The target is a PEP-utilising enzyme mobile domain-containing protein from Actinomycetes.

Target sequence: MLGSTFDRMANNARITRNLPSGALVGHPASPGRAKGRVRVVDGPEEFSQFQPGEILVAKATAPAWTPLFTHAAAVVTDGGTLAAHASLVAREYGIPAVVGVGNATELLRTGQLVTVDGSAGTVEVECTAVELKGTAELPEPGA

Starting binder sequence: GPFDREEERRLLRRLRRAARRSRVIRHFLRHFRIYMRAAGSDAEKYRVLLEYRKAFEIVKRYLASQ

A model of the two together, with the target as the first chain:
Amino acid sequence: MLGSTFDRMANNARITRNLPSGALVGHPASPGRAKGRVRVVDGPEEFSQFQPGEILVAKATAPAWTPLFTHAAAVVTDGGTLAAHASLVAREYGIPAVVGVGNATELLRTGQLVTVDGSAGTVEVECTAVELKGTAELPEPGA
Amino acid sequence: GPFDREEERRLLRRLRRAARRSRVIRHFLRHFRIYMRAAGSDAEKYRVLLEYRKAFEIVKRYLASQ
């Protein structure tokens, strides 16, 4: 069951907006701050792709996802509340978590470098290919 | 759906046995107990039981592949 349907309905009342710093906002489910590359995981068939130290991004988590929590630098979910199982699990493992973002799986892409602040309930995108354009020199093609 | 206490006890025995050899499964078992206690109705308990029964097979397969 990817993402609780009723959790999405409840969380749709909370608009996820890009802050001037590029932050996404959700519930501060588990305190702490971690930086890592995003891994969007849709289901168990993708678990083997998840690398230790990555940021786990999902529509929702379920008990089967527990091993990933032990290796994740942080967890970000679209659905869920502060009382949800994902929030409780993240707190038990002592890893930062932001839940109920709404659109995290749509706005974040595997490979993006982000900082998750589970105390503030924010996810900030740090480095993208667009941000590197000022240092890259691309040859202009002749007409 | 109908909550089945016998299936809960069976799952608990399997989890306890596996948890002796895996810290990950020990945490998985602890989370199962937390959610079963937090469930406010038999319908919620049934959902937790189904989720954890299915998840245990996935977790075992994942850990075996590590």

All structures and outcomes described here are computed predictions, and none has been measured in an experiment.

What do His31Glu and Val59Phe do to the starting binder? His31, in its second helix, lies against the target's Val89 and Tyr93, and Val59, in its third, against the target's Ala64 and Pro67. The pair is predicted to be severely damaging, leaving no reliable bound arrangement. A negative charge near the target's Glu92 or a bulky ring in a snug space could be responsible. The starting design remains the parent sequence, the best so far and the basis for the next step.

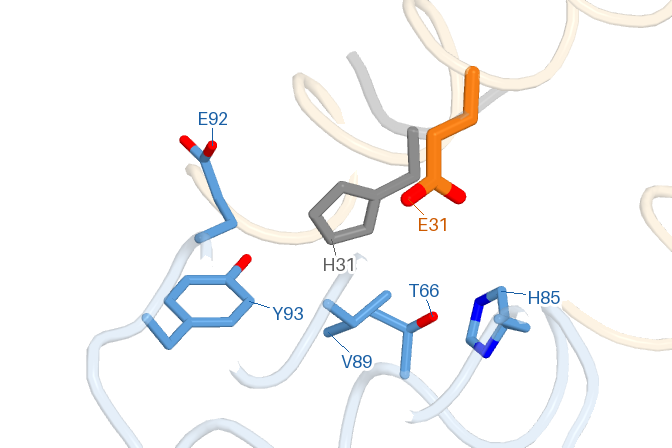
His31Glu near the target's Val89, Glu92 and Tyr93, with the old side chain in gray, the new one in orange and target residues in blue. Throughout, dashed lines are the polar contacts of just the one model drawn; only those that persist from model to model count as bonds in the text.

How does the binder respond to Arg30Tyr, Tyr35Trp and Tyr52Ile? Arg30 forms a salt bridge with the target's Glu92. Tyr35 hydrogen-bonds to the backbone of the target's His85 and touches both that residue and Leu88, while Tyr52 meets the target's Pro63. This step comes out far behind in the prediction, with no dependable placement on the target. Losing the charge pair is one plausible cause, but the edits cannot be separated.

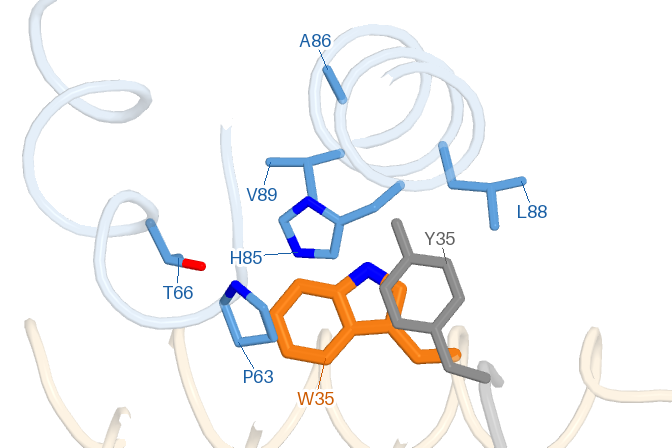
Tyr35Trp beside the target's His85, Leu88 and Val89.

What about Glu51Arg alone? Glu51, in the binder's third helix, rests against the target's Pro63. The edit is computed to be highly unfavorable, and the binder's position becomes uncertain. A contact with uncharged proline does not explain this, though reversing the charge may upset the local electrostatics.

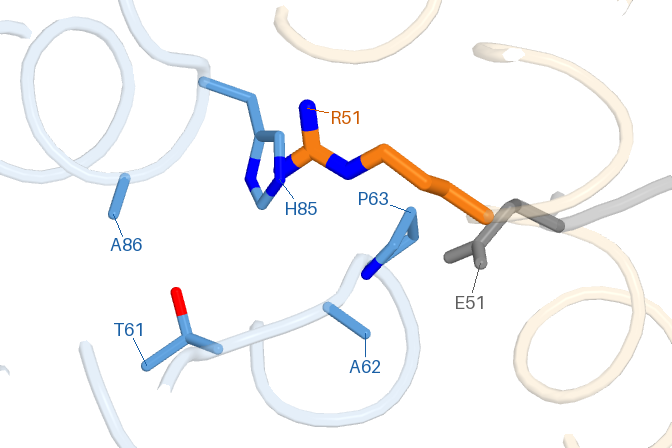
Glu51Arg, laid onto the earlier design's pose, near the target's Ala62, Pro63 and His85.

Where do Tyr35Met, Arg47Gly and Ile58Ala lead? The binder's Tyr35 sits at the target's His85 and Leu88, its Arg47 grazes the target's Met1, and its Ile58 lies against the target's Pro44, Phe47 and Ala64. Together the edits are predicted to be harmful. Met35 keeps only Leu88, Gly47 has no lasting contact, and Ala58 just brushes Ala64, although the binder's His31 gains the target's Thr66. Lost hydrophobic contact at 58 may contribute, as may a glycine loosening the helix.

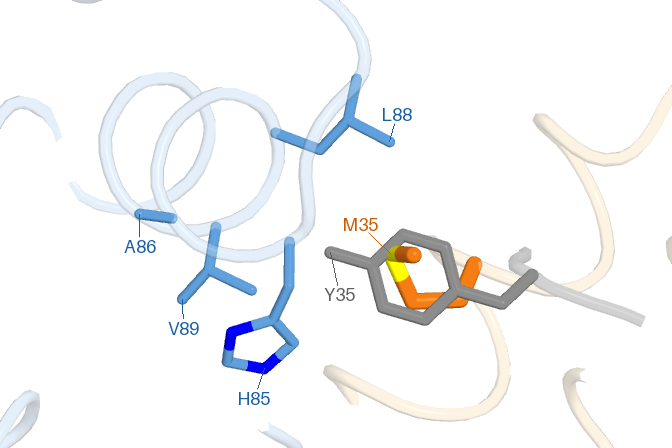
Tyr35Met with the target's His85, Leu88 and Val89.

What happens with Arg47Trp, Ala55Ile and Ile58Val, all in the binder's third helix? Arg47 is at the fringe by the target's Met1, Ala55 sits against its Pro63 and Ala64, and Ile58 covers its Pro44, Phe47 and Ala64. The prediction puts this variant well behind and yields no trustworthy complex. Isoleucine may be too large for the space at 55, although the other edits could share the blame.

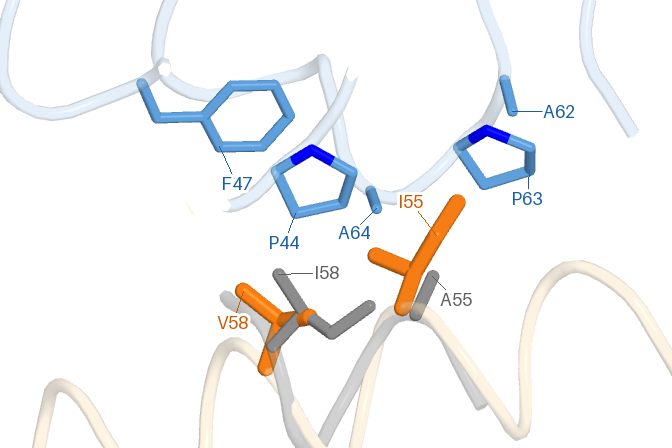
Ala55Ile and Ile58Val, laid onto the earlier design's pose, by the target's Pro44, Phe47, Pro63 and Ala64.

How do Arg30Ile and Glu51Gln fare? The binder's Arg30 pairs with the target's Glu92, and its Glu51 touches the target's Pro63. Removing both charges is predicted to be very harmful, and no convincing binding geometry emerges. Isoleucine cannot form the salt bridge, and glutamine keeps the shape of glutamate without its charge, so either loss might matter.

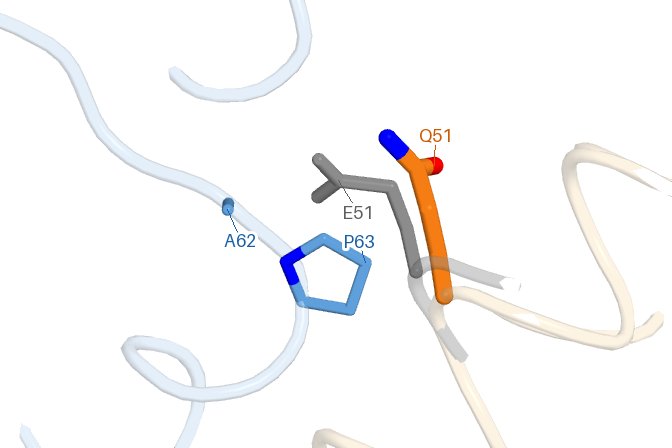
Glu51Gln next to the target's Ala62 and Pro63.

What is the effect of Phe28Gln, Ile34Asn and Tyr52Phe? The binder's Phe28 and Tyr52 both contact the target's Pro63, while its Ile34 only skims the target's Leu88 and Glu92. The set is predicted to be tolerated, with no real change, and is not carried forward. Gln28 hydrogen-bonds to the Pro63 backbone, Phe52 still meets Pro63, and Asn34 makes no regular contact. The new bond may compensate for the missing ring at 28, and the hydroxyl at 52 appears dispensable in this combination.

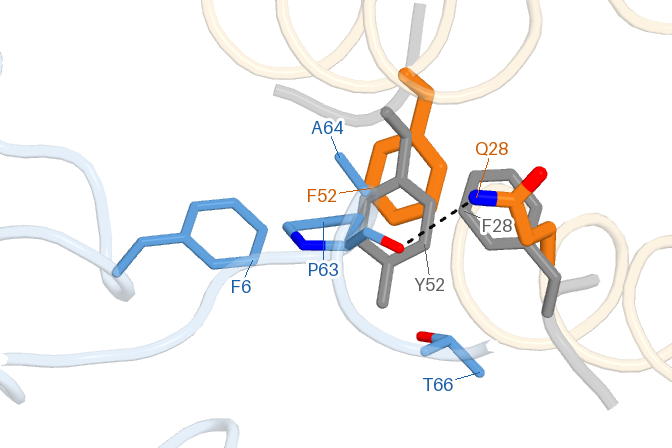
Phe28Gln and Tyr52Phe around the target's Pro63, Ala64 and Thr66.

What follows from Phe28His, Arg30Ser and Val59Leu? In the parent sequence, Phe28 touches the target's Pro63, Arg30 pairs with its Glu92, and Val59 fits against its Ala64 and Pro67. The result is computed to be strongly unfavorable, without a well-defined bound position. This step both removes the salt bridge and enlarges residue 59, features shared with earlier setbacks, but it isolates neither.

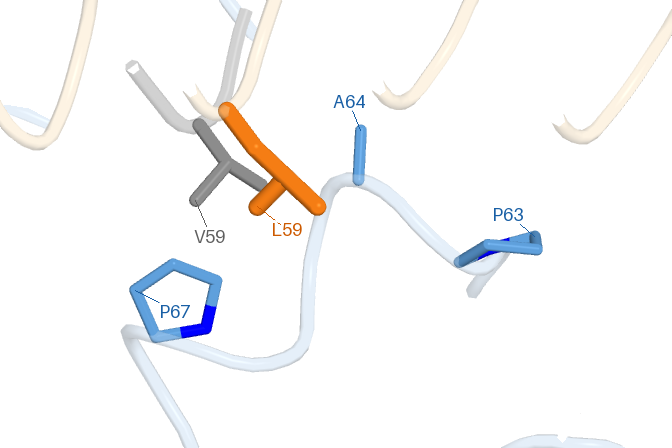
Val59Leu facing the target's Pro63, Ala64 and Pro67.

What does Arg47Ile do by itself? The binder's Arg47 makes only glancing contact with the target's Met1. In the prediction the edit comes out behind, and Ile47 has no persistent partner on the target. So small a contact change hardly explains the result. Arginine may support the binder's own helix or charge balance, which could also bear on the earlier steps that replaced it.

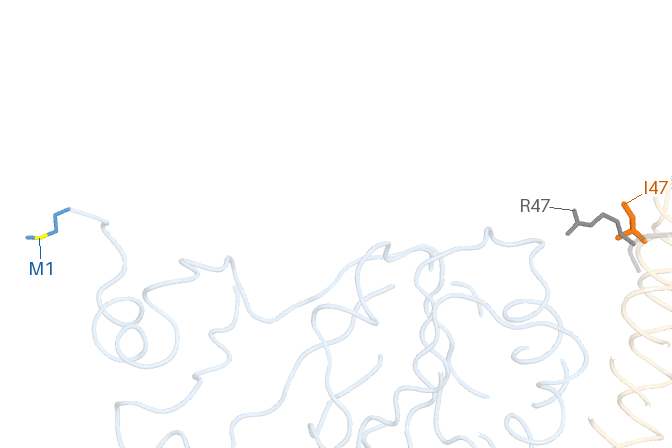
Arg47Ile and the target's Met1.

What do His27Phe, His31Ser and Tyr35Met bring to the binder's second helix? His27 touches and hydrogen-bonds to the target's Tyr93, His31 lies against its Val89 and Tyr93, and Tyr35 meets its His85 and Leu88. The combination is predicted to be advantageous and becomes the parent sequence.

Phe27 spreads across the target's Thr66, Phe69, Thr70, Val89 and Tyr93. Ser31 retains Val89, and Met35 touches His85 and Leu88 without the old hydrogen bond, while the binder's Glu51 loses contact with the target's Pro63. A nonpolar ring probably suits this largely hydrophobic patch, and smaller neighbors may let it settle in, but the credit belongs to the group.

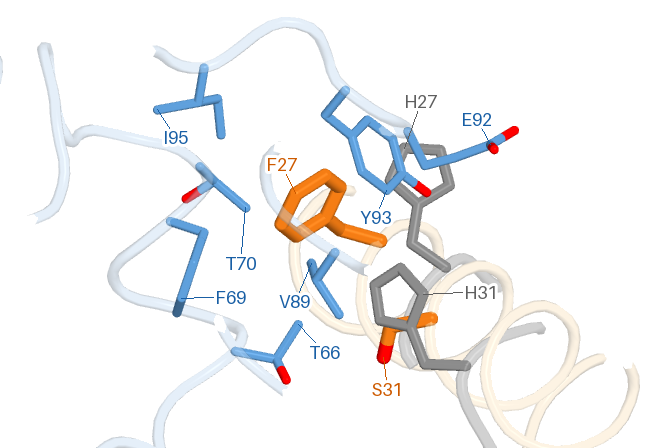
His27Phe and His31Ser among the target's Thr66, Phe69, Thr70, Val89 and Tyr93.

How is Val59His received? The binder's Val59 nestles against the target's Ala64 and Pro67. This single edit is predicted to be deeply damaging, and the binder no longer has a credible placement. Histidine is larger and more polar than valine. Since phenylalanine and leucine here also belonged to variants that fell far behind, limited space is a reasonable inference.

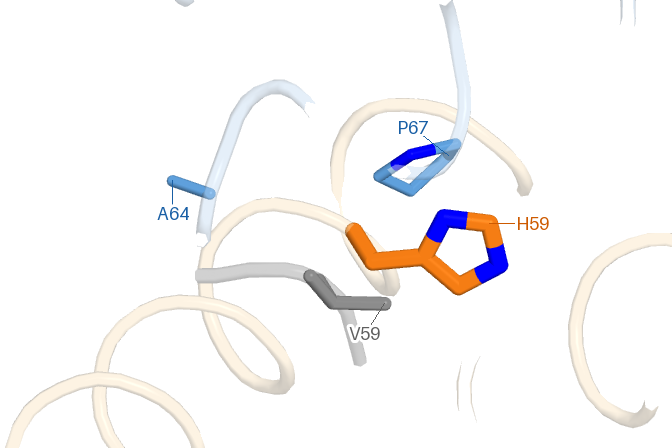
Val59His opposite the target's Ala64 and Pro67.

What comes of Phe28Asn? In the current parent sequence, Phe28 lies against the target's Pro63 and Thr66. The swap is computed to be unfavorable. Asn28 makes only faint contact with either, so it seems too short to replace the ring's surface. The longer glutamine, tolerated in an earlier combination, could reach the Pro63 backbone.

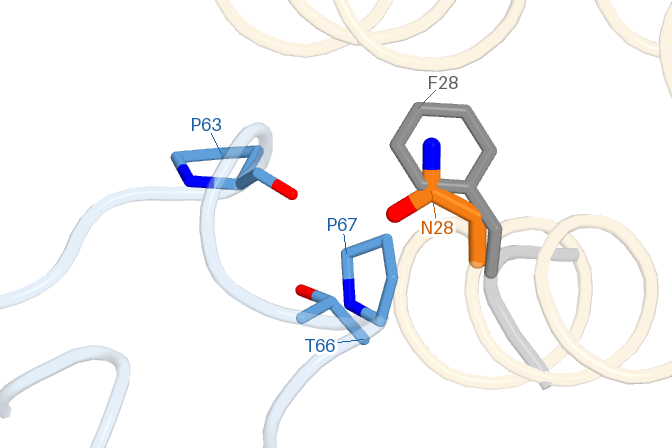
Phe28Asn near the target's Pro63, Thr66 and Pro67.

Do Val24Thr and Gln66Asn make a difference? Val24, in the binder's second helix, touches the target's Pro67, whereas Gln66, at the binder's tail, has no consistent contact. The pair is predicted to be harmless but no improvement, so the parent sequence stays. Thr24 keeps Pro67, probably because threonine is branched much like valine, and Asn66 merely grazes the target's Ser48.

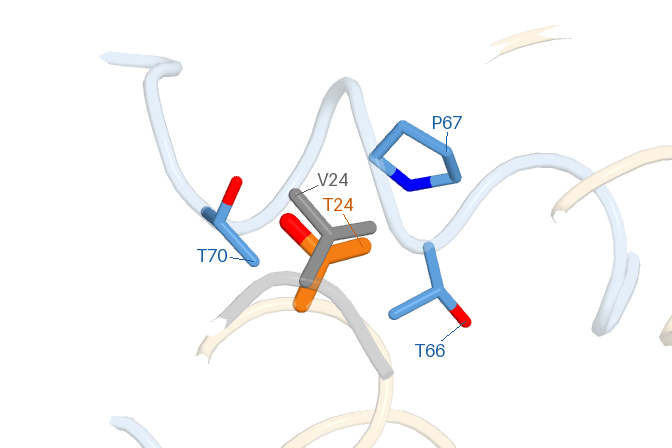
Val24Thr alongside the target's Thr66, Pro67 and Thr70.

What does Ala55Gly change? Ala55, in the binder's third helix, points its methyl group at the target's Pro63 and Ala64. The edit comes out ahead in the prediction and joins the parent sequence. Gly55 only brushes Ala64, while the binder's Glu51 regains its contact with Pro63. Glycine usually costs a helix some stability, but here removing the methyl may let the two surfaces fit together more comfortably.

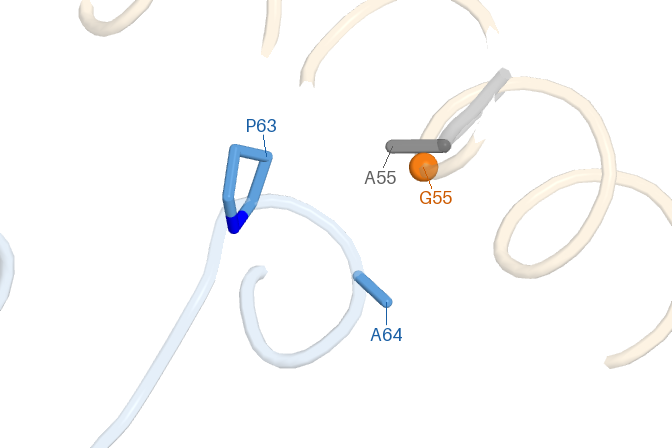
Ala55Gly at the target's Pro63 and Ala64.

What if Phe27His and Gly55Ala restore two starting residues? The binder's Phe27 spans the target's Thr66, Phe69, Thr70, Val89 and Tyr93, and its Gly55 is just within reach of the target's Ala64. This step is predicted to be harmful. His27 keeps only Thr70 and Tyr93, with a backbone hydrogen bond to the latter, and Ala55 again meets Pro63 and Ala64. The previous step already favors glycine over alanine, so the share owed to histidine is uncertain.

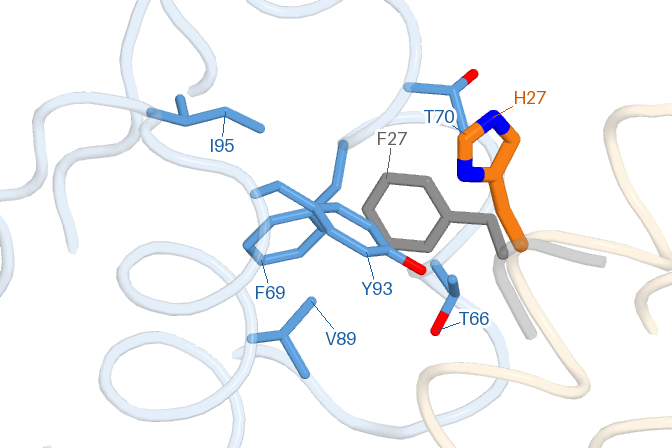
Phe27His with the target's Thr66, Phe69, Thr70, Val89 and Tyr93.

How do Arg23Lys and Phe27Leu compare with the parent sequence? The binder's Arg23 lightly touches the target's Thr70, and its Phe27 covers the patch between the target's Thr66 and Tyr93. The prediction is essentially level, and the edits are left out. Lys23 has no stable contact, and Leu27 meets only Thr70 and Tyr93. A narrower footprint need not be costly, then, and nonpolar character may matter more at 27 than the ring itself.

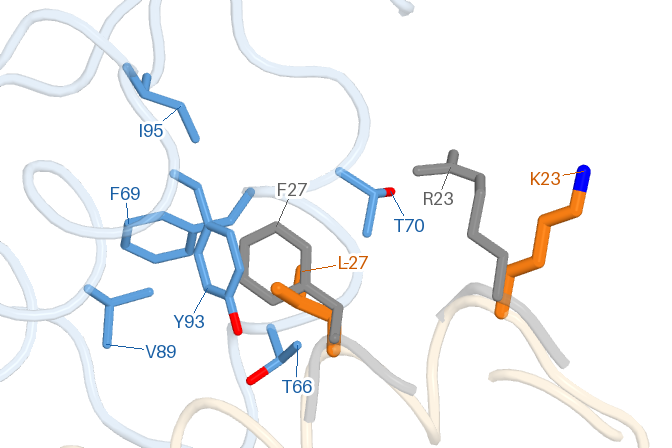
Phe27Leu and Arg23Lys near the target's Thr66, Phe69, Thr70 and Tyr93.

What do Leu15Ile and Ile34Leu contribute? Leu15, in the binder's first helix, has no sustained contact with the target, while Ile34, in its second, now rests against the target's Glu92. The pair is computed to be favorable, and both enter the parent sequence. Ile15 stays out of the interface, and Leu34 touches the target's Leu88 as well as Glu92. Leucine's shape and helix preference may explain the gain, though an internal effect of Ile15 cannot be excluded.

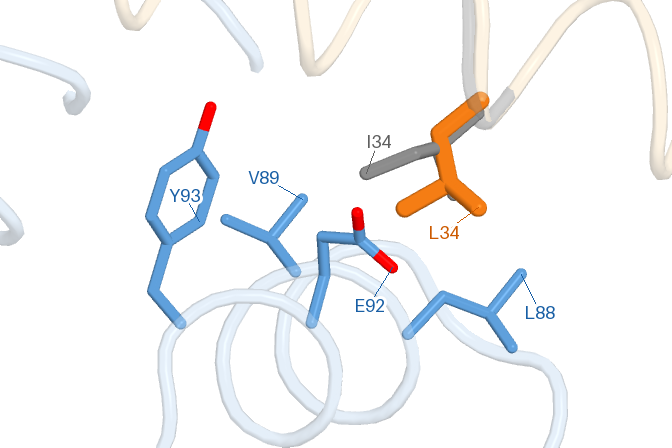
Ile34Leu beside the target's Leu88, Val89 and Glu92.

Where do Phe27Tyr, Arg30Lys and Glu51Tyr leave the binder? Phe27 covers its broad patch and makes a backbone hydrogen bond with the target's Tyr93. Arg30 touches the target's Tyr93 and forms the salt bridge with its Glu92, and Glu51 meets its Pro63. The variant comes out behind in the prediction.

Tyr27 keeps Thr70, Tyr93 and the hydrogen bond but gives up Thr66, Phe69 and Val89. Lys30 preserves the salt bridge but loses Tyr93, and Tyr51 still touches Pro63. Leucine at 27 had a similarly narrow footprint without penalty, so the added hydroxyl, the shorter lysine or the lost charge at 51 may matter more.

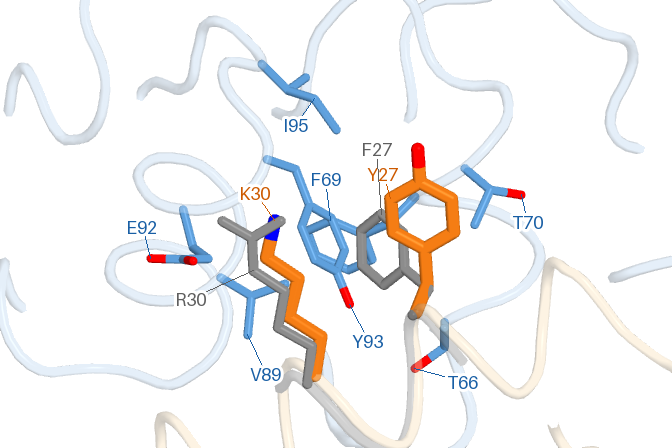
Phe27Tyr and Arg30Lys by the target's Phe69, Thr70, Glu92 and Tyr93.

What results from Val24Ala and Phe28Trp? The binder's Val24 sits against the target's Pro67, and its Phe28 against the target's Pro63 and Thr66. These edits are predicted to be heavily damaging and are discarded. Ala24 loses Pro67, while Trp28 keeps both partners and hydrogen-bonds to the Pro63 backbone. Elsewhere, the binder's Tyr62 gains the target's Leu68, but its Phe27 slips off the target's Thr66 and Phe69. A gap at 24 beside extra bulk at 28 may shift the helix, at a cost the new contacts do not repay.

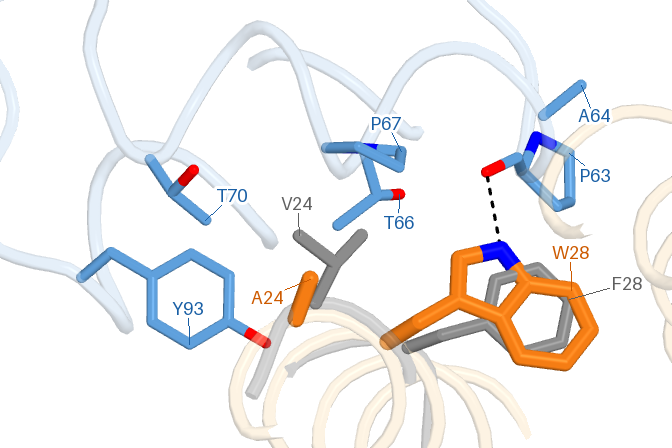
Phe28Trp and Val24Ala around the target's Pro63, Thr66 and Pro67.

The best design overall carries Leu15Ile, His27Phe, His31Ser, Ile34Leu, Tyr35Met and Ala55Gly. It comes out far ahead of the start in the prediction, with a confidently modelled interface.

Final binder sequence: GPFDREEERRLLRRIRRAARRSRVIRFFLRSFRLMMRAAGSDAEKYRVLLEYRKGFEIVKRYLASQ

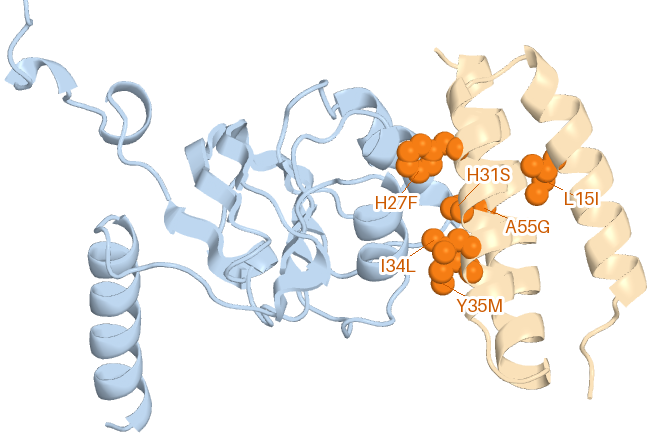
The whole final complex, with the target in pale blue, the binder in pale orange and side chains that differ from the start as orange spheres.

Against this target, the predictions favor a closely fitted, mostly nonpolar face formed by the binder's second and third helices. On the second helix, they favor phenylalanine at 27 over the target's Thr66, Phe69, Thr70, Val89 and Tyr93, with leucine a possible substitute. Valine or threonine at 24 suits the target's Pro67, and phenylalanine at 28 suits its Pro63 and Thr66. Arginine at 30 supplies the salt bridge to the target's Glu92. Serine at 31, leucine at 34 and methionine at 35 line the target's helix from His85 to Glu92, though each arrived alongside other edits.

On the third helix, the predictions favor little bulk opposite the target's Pro63, Ala64 and Pro67, with glycine at 55 and valine at 59. Around these, the binder's Glu51 and Tyr52 meet the target's Pro63, its Ile58 covers the target's Pro44 and Ala64, and its Tyr62 reaches the target's Phe47 and Pro67.

The clearest things to avoid, each computed to be unfavorable on its own, are histidine at binder position 59, arginine at 51, asparagine at 28 and isoleucine in place of Arg47. Combined edits also argue, less directly, against removing the charge at 30, enlarging 55 or 59, shrinking 58, and pairing alanine at 24 with tryptophan at 28.